# Fitting a nanobody to the helical face of Csm2

A surface built from helices poses an awkward chemical problem. Its backbone hydrogen bonds are mostly satisfied already, so a binder has to work with side chains, covering the nonpolar ones without stranding the charges between them. The target here is the CRISPR system Cms protein Csm2 from Bacillota, and the binder is a 122-residue nanobody. All structures and changes in binding are predictions, not measurements.

Target sequence: MKKCVEKAEAVITSLQKNRIKGITTNKLRNLLSLTNFLFDMSRQEGDVLSEEMQERVAYTRMRFAYEAGRDQEVKEFIEKAELMTVMKAIGNSKSRLEQFCRYMESLVGFHKFYFESEGR

Starting nanobody: QVQLVESGGGSVQPGESLRLSCQASGRTSDVFAMAWYRQAPGKQRELVARIGITGNTKYGDSAWGRFTISRDNTRNTVYLQMTSLNVEDTAVYYCNGFNVFAGRGGGPDEYWGRGTQVTVSS

Here is the predicted structure of the unmutated complex.
């Protein structure tokens, strides 16, 4: 848990250091909403995800690929945060799914913290 | 849930230093990025400094070079070391905590302290 939060902060601060405006927090929240639903559905699973749940994870990964294909800013962020690779690594592990969902939440939170708080 | 309490404010002469502290209490197991803001009478609240979970910092224009933000996670405390103070630094200083996981919870994204007064006068 702590390691995924630290990685998320590193990804976001890397964007800030390069002064890349890039993806908006609202677009990140849209991606997070896919993982929130997936995380909530996984709560009924044991430590090894059912085949049905693994298919839902694969579908979510395809949805990320679709969003990357239609929006260059989303594509660049997905690549920078390595989201396709991280999702593939979930396999049948509920623990890795939960860590991925926390990673996504942290990416959104740190993006808001570092990019949206400047005008306060 | 989480309460933020500032301390260390007071009156000083130009050129002097102060160290502000902000201690978090309550459900502090949440993951917080922390910041100091200030507001002078008749002015908008402005960012002074912020610090992330890994210690990454950013400073507002008015603070750059003179102020240092730091944190002690074992005490759940964030500090603002202010040096070379001048009359324009007179303001109420607020601690701000930002919960990076609030998107899943029902709690607020941010917590604010009540503020501590800093007055710089000759």
């Amino acid at each position: 848990m702590k390691k995924c939060v630290e990685k998320a902060e590193a990804v976001i601060t890397s964007l800030q250091k390069n002064r890349i405006k890039g993806i908006t927090t609202n677009k990140l929240r849209n991606l997070l909403s896919l993982t929130n639903f997936l995380f909530d559905m996984s709560r009924q699973e044991g430590d090894v995800l059912s085949e049905e749940m693994q298919e839902r994870v694969a579908y979510t990964r395809m949805r990320f690929a679709y969003e990357a294909g239609r929006d260059q800013e989303v594509k660049e962020f997905i690549e920078k945060a390595e989201l396709m690779t991280v999702m593939k690594a979930i396999g049948n592990s509920k623990s890795r799914l939960e860590q991925f969902c926390r990673y996504m939440e942290s990416l959104v939170g740190f993006h808001k913290f570092y990019f949206e708080s400047e005008g306060r | 849930q989480v309460q933020l309490v500032e301390s260390g404010g007071g009156s000083v002469q130009p050129g002097e230093s102060l160290r502000l502290s902000c201690q978090a209490s309550g459900r502090t197991s949440d993951v917080f990025a922390m910041a100091w803001y200030r507001q002078a009478p008749g002015k908008q609240r402005e960012l002074v400094a912020r610090i992330g979970i890994t210690g990454n910092t950013k400073y507002g224009d008015s603070a750059w070079g003179r102020f240092t933000i730091s944190r002690d996670n074992t005490r759940n405390t964030v500090y603002l070391q202010m040096t070379s103070l001048n009359v324009e630094d007179t303001a109420v200083y607020y601690c701000n905590g930002f919960n990076v996981f609030a998107g899943r919870g029902g709690g607020p994204d941010e917590y604010w302290g009540r503020g501590t007064q800093v007055t710089v006068s000759s």

Numbering runs sequentially along each chain, with no antibody scheme. Each step edits the incumbent, the best nanobody so far, beginning with a design that the modelling cannot place reliably on the target.

## The three CDR loops

The first step, N56V in CDR2 with G103F in CDR3, is predicted to stabilize the complex and gives a new incumbent. A defined pose appears, with Val56 against the target's Thr13 and Phe103 against its Arg29, Val108, Gly109 and Lys112. Both edits add nonpolar surface, a plausible source of the gain, but their shares cannot be separated.

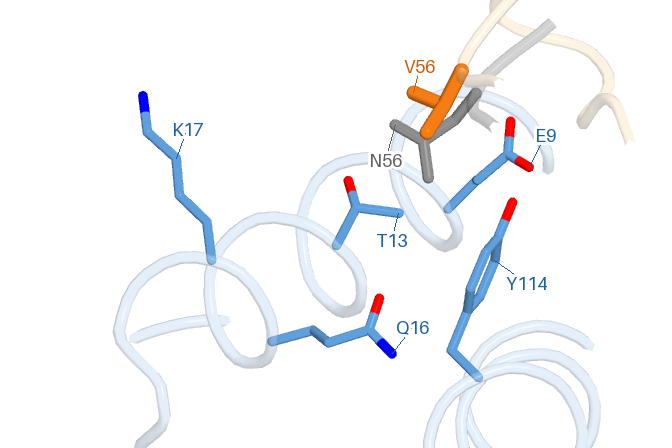
N56V near target Glu9, Thr13 and Tyr114, with the old side chain gray, the new one orange and target residues blue. These views use one predicted model apiece and draw its polar contacts as dashes; the text goes by what most predictions agree on, which may be fewer bonds.

Pairing A33Y in CDR1 with D109E in CDR3 is predicted to destabilize the complex severely, leaving no reliable pose. In the incumbent, Ala33 touches the target's Phe113 and Asp109 forms a salt bridge with its Lys112. Tyrosine may not fit the space, or the longer acid may misplace its charge.

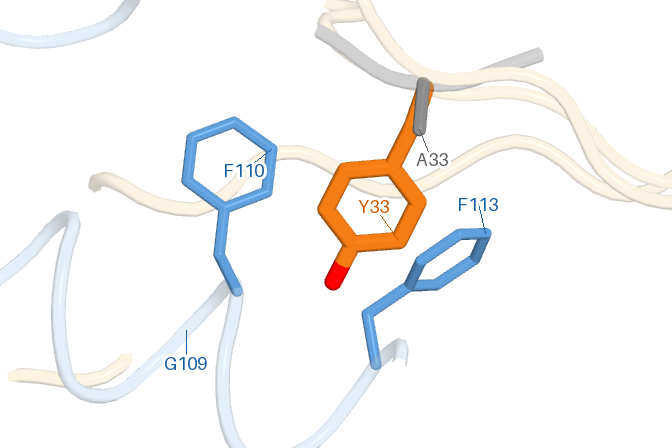
A33Y beside target Gly109, Phe110 and Phe113.

F32Y in CDR1 and I53L in CDR2 together leave predicted stability about the same, and neither is kept. Tyr32 still touches the target's Val5 but loses its Phe110. Leu53 shifts from target Glu6 to Val5 while keeping the backbone hydrogen bond to Glu9, so these similar side chains mostly redistribute the packing.

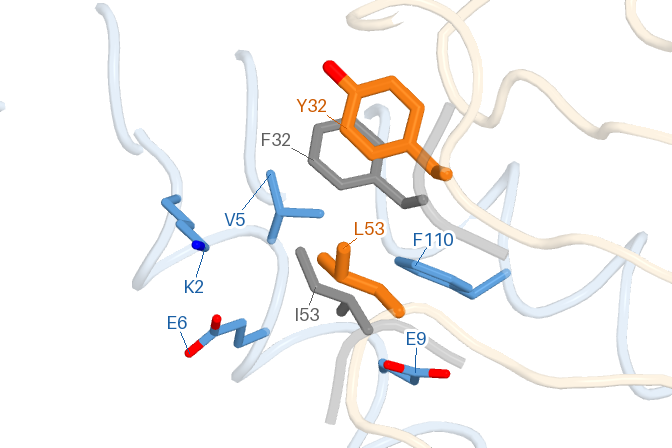
I53L and F32Y among target Val5, Glu6, Glu9 and Phe110.

## The base of CDR3 and the CDR2 contacts

N96Y is predicted to stabilize the complex and joins the incumbent. Asn96, at the base of CDR3, has no persistent partner, whereas Tyr96 lies against the target's Phe113 and Arg120 and hydrogen-bonds to the arginine. A long ring with a polar tip seems well matched to this mixed pair.

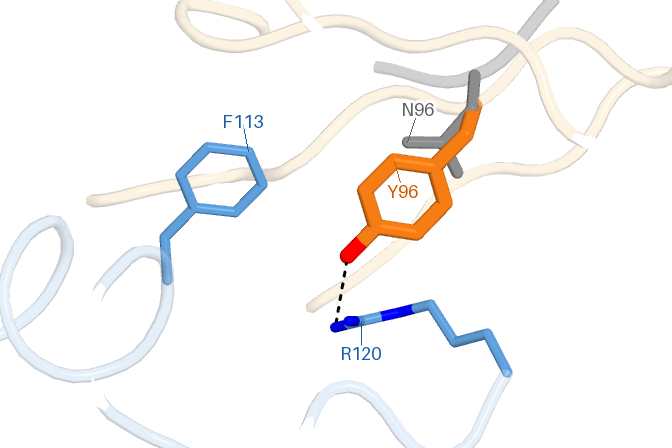
N96Y with target Phe113 and Arg120.

With R50F in CDR2 and F101E in CDR3, the prediction is a sharp destabilization and an uncertain pose. Arg50 rests on the target's Phe113 and Tyr114 and pairs with its Glu118, while Phe101 covers target Val5, Arg102 and Glu105. One edit removes a salt bridge and the other puts an acid near an acid; either could be responsible.

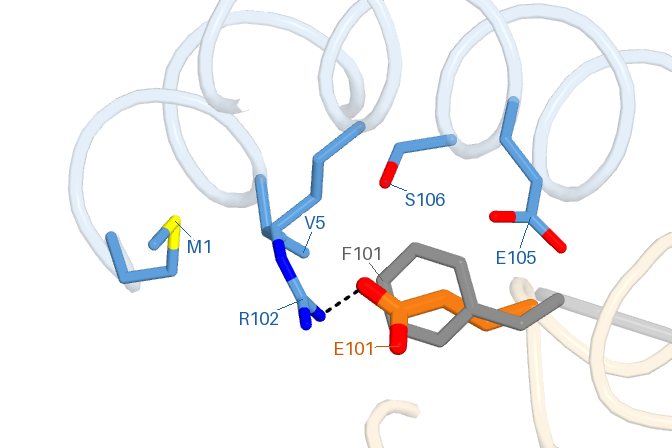
F101E among target Met1, Val5, Arg102 and Glu105.

The CDR2 edit T54V is predicted to destabilize the complex. Valine preserves threonine's packing on the target's Glu6 and Glu9 and the backbone hydrogen bond to Glu9, but cannot make the side-chain bond to that glutamate. Since the shapes are so alike, the missing hydroxyl is the likely cause.

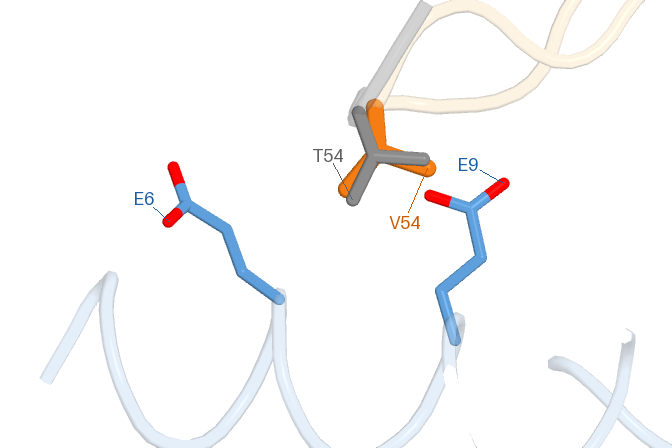
T54V against target Glu6 and Glu9.

Combining the reversion V56N with E110D in CDR3 also destabilizes the modelled complex. Valine and asparagine both merely graze the target around Thr13 and Tyr114. The clearer change is that the binder's Glu110 reaches target Arg120 for a salt bridge and the shorter Asp110 does not, although this step cannot isolate that effect.

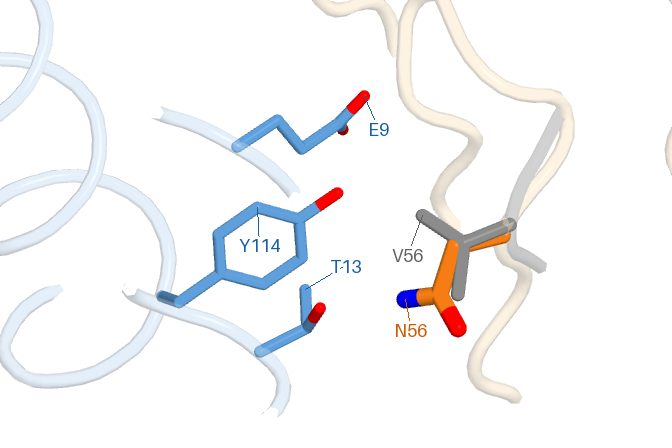
V56N near target Glu9, Thr13 and Tyr114.

## The middle of CDR3

G105S makes no appreciable difference to predicted stability, and the incumbent stands. Neither glycine nor serine holds a steady contact with the target, so the added hydroxyl has little to work with.

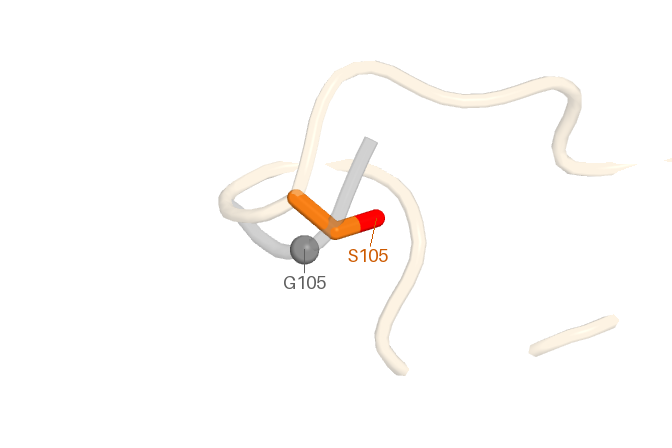
G105S, with no target residue close enough to be drawn.

R104F is predicted to stabilize the complex and is carried forward. Arg104 hydrogen-bonds to the target's Thr35 and Asn36 and the backbone of its Leu32 and Cys101, and forms a salt bridge with its Glu105. Phe104 gives these up, packing against target Leu32, Asn36, Phe39, Cys101 and Glu105 and making a backbone hydrogen bond to Glu105. In this design, nonpolar burial appears to compensate for the polar network.

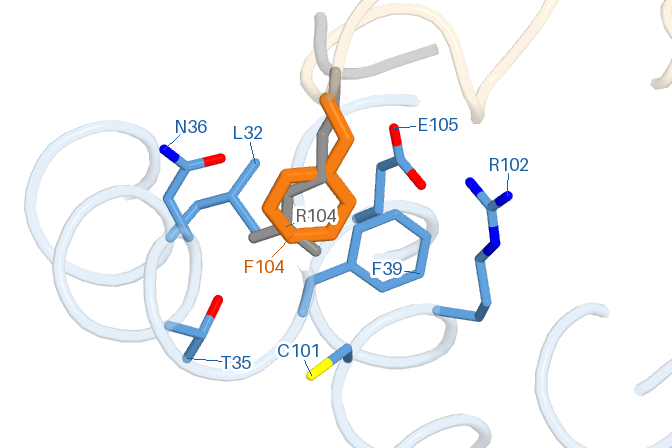
R104F among target Leu32, Asn36, Phe39, Cys101 and Glu105.

Next door, F103L brings a large predicted destabilization. Phe103 by now sits on the target's Leu32 and Glu105, with a backbone hydrogen bond to the latter. Leu103 touches target Leu32 and Val108 but loses Glu105, and the binder's Phe104 slips off target Cys101. The ring may therefore help seat this whole stretch of loop.

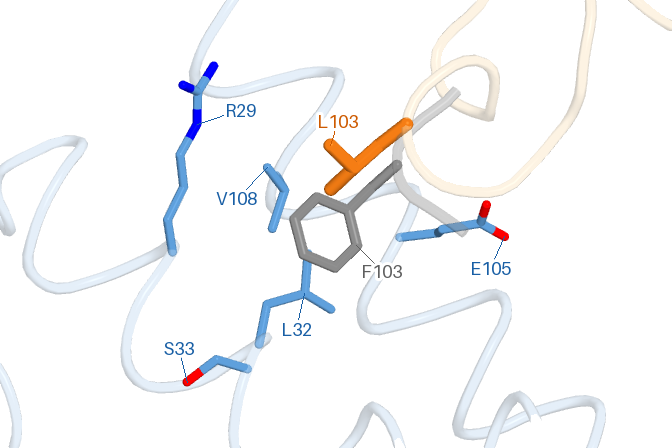
F103L near target Leu32, Glu105 and Val108.

## The flanks of CDR3 and the neighbouring loops

Y96H is predicted to destabilize the complex markedly. His96 keeps the target's Phe113 but loses tyrosine's packing and hydrogen bond with Arg120. The binder's Tyr37, Glu110 and Trp112 lose that arginine too, suggesting that the shorter ring cannot hold it in place for its other partners.

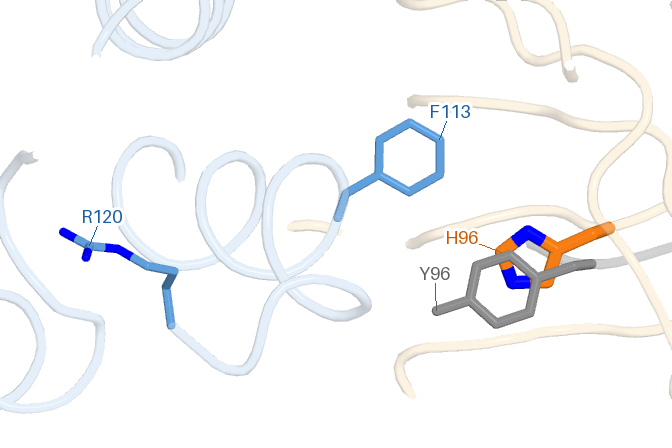
Y96H beside target Phe113 and Arg120.

The CDR3 pair F98L and F104W destabilizes the predicted complex. Phe98 covers the target's Gly109, Lys112 and Phe113, whereas Leu98 reaches only its Phe110 and Phe113. Trp104 retains most of phenylalanine's contacts but loses target Cys101. A poorer fit at either position could account for the result.

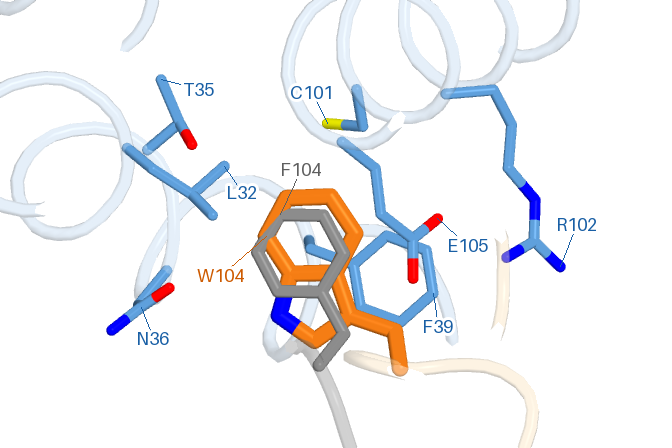
F104W among target Leu32, Asn36, Phe39, Cys101 and Glu105.

When I53L accompanies F103L, the complex is predicted to be destabilized. Leu53 keeps the target's Val5 and the backbone bond to Glu9, and trades packing on Glu9 for Phe110. Leu103 again loses target Glu105. The loss is milder than with F103L alone, which the contacts do not clearly explain.

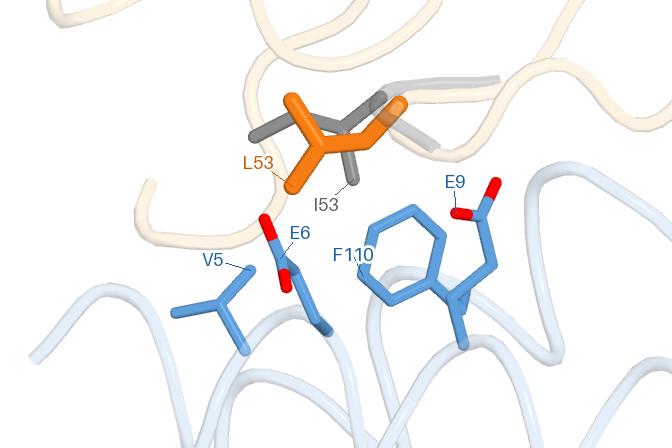
I53L near target Val5, Glu6, Glu9 and Phe110.

F32H together with G105S is predicted to stabilize the complex, and both enter the incumbent. His32 touches the target's Val5 and Phe110, where Phe32 at this point reaches only Val5, and Ser105 just brushes target Glu105. The earlier neutral result for G105S hints that histidine matters more, but that was in a different background.

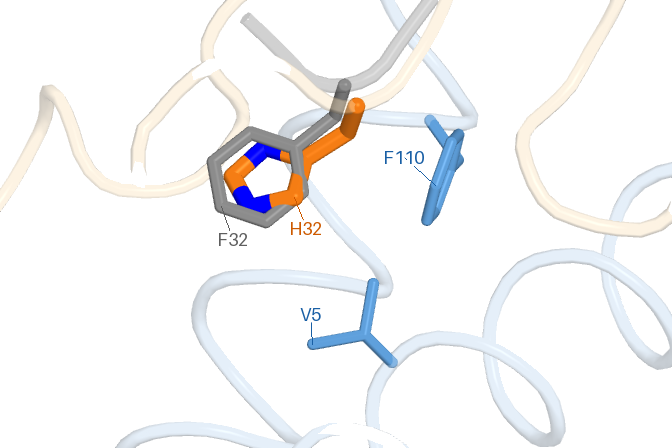
F32H against target Val5 and Phe110.

For Y96D, the prediction is destabilization. Asp96 forms a salt bridge with the target's Arg120 but gives up tyrosine's packing on both Arg120 and Phe113. Histidine keeps only the aromatic partner and aspartate only the charged one, so tyrosine's advantage probably lies in engaging both.

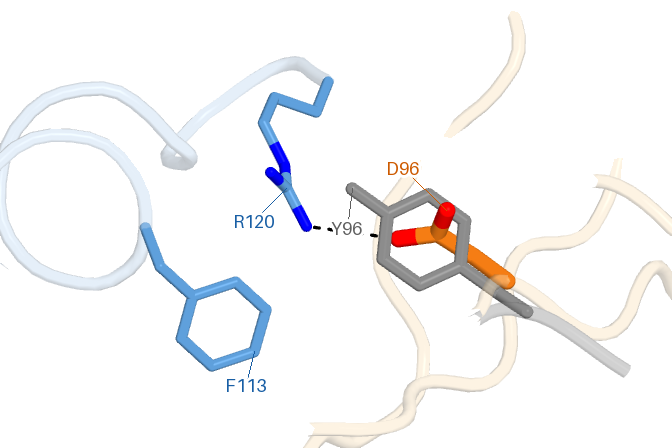
Y96D with target Phe113 and Arg120.

Introducing G52R and V56R into CDR2 is predicted to destabilize the complex greatly, and no dependable pose remains. Gly52 and Val56 only skim the target near Glu9 and Tyr114. Despite the nearby acid, the arginines may be too bulky, or may crowd positive charge beside the binder's Arg50.

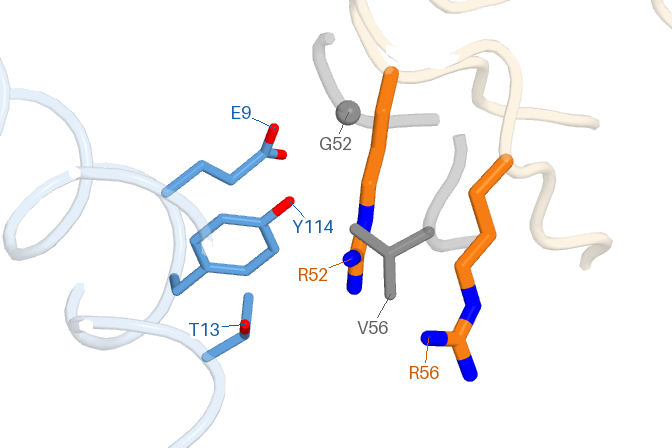
G52R and V56R near target Glu9, Thr13 and Tyr114.

The reversion F104R leaves predicted stability essentially unchanged, so Phe104 stays. Arginine recovers its hydrogen bonds to the target's Thr35 and Asn36 and its salt bridge with Glu105, while the binder's Phe103 loses its backbone bond to that glutamate. Polar and aromatic solutions seem comparable here, so phenylalanine's earlier advantage may depend on the surrounding sequence.

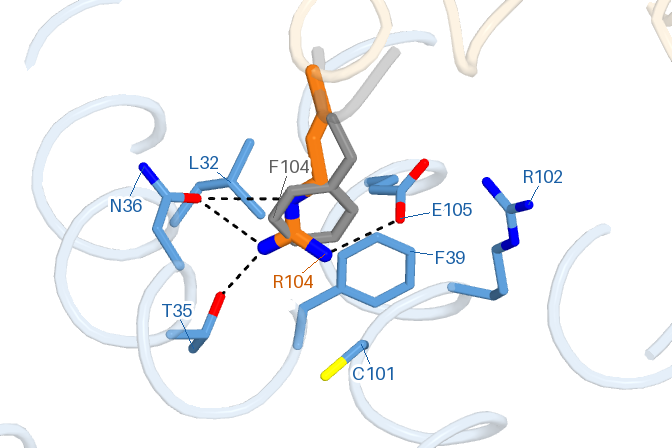
F104R among target Leu32, Thr35, Asn36, Phe39 and Glu105.

## The assembled interface

The best design carries F32H, N56V, N96Y, G103F, R104F and G105S. Its complex is predicted to be far more stable than the starting one, and the interface is modelled with confidence.

Final nanobody: QVQLVESGGGSVQPGESLRLSCQASGRTSDVHAMAWYRQAPGKQRELVARIGITGVTKYGDSAWGRFTISRDNTRNTVYLQMTSLNVEDTAVYYCYGFNVFAFFSGGPDEYWGRGTQVTVSS

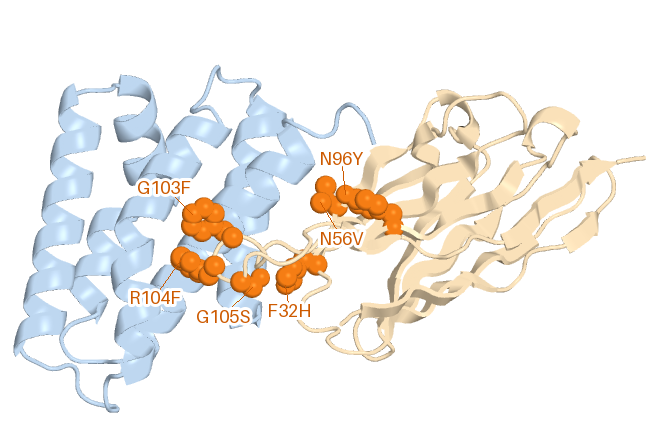
The final complex, with the target pale blue, the binder pale orange and side chains that differ from the start as orange spheres.

The predictions favor a binder whose CDR3 lays aromatic rings across the helices. The best evidence is for tyrosine at binder position 96, spanning target Phe113 and Arg120, and phenylalanine at 103, over target Leu32 and Glu105. Position 104 accepts phenylalanine or arginine against target Leu32, Asn36 and Phe39. The binder's Phe98 and Phe101 extend the packing, though neither was changed alone.

Around these rings, the predictions favor a hydroxyl at binder position 54 for target Glu9, and a design with histidine at 32 against target Val5 and Phe110. On the evidence of paired edits only, they also favor keeping the binder's Arg50, along with its Asp109 and Glu110 for target Lys112 and Arg120. They argue against shorter side chains at 96, leucine at 103 and valine at 54, and more tentatively against added bulk at 33, 52 and 56.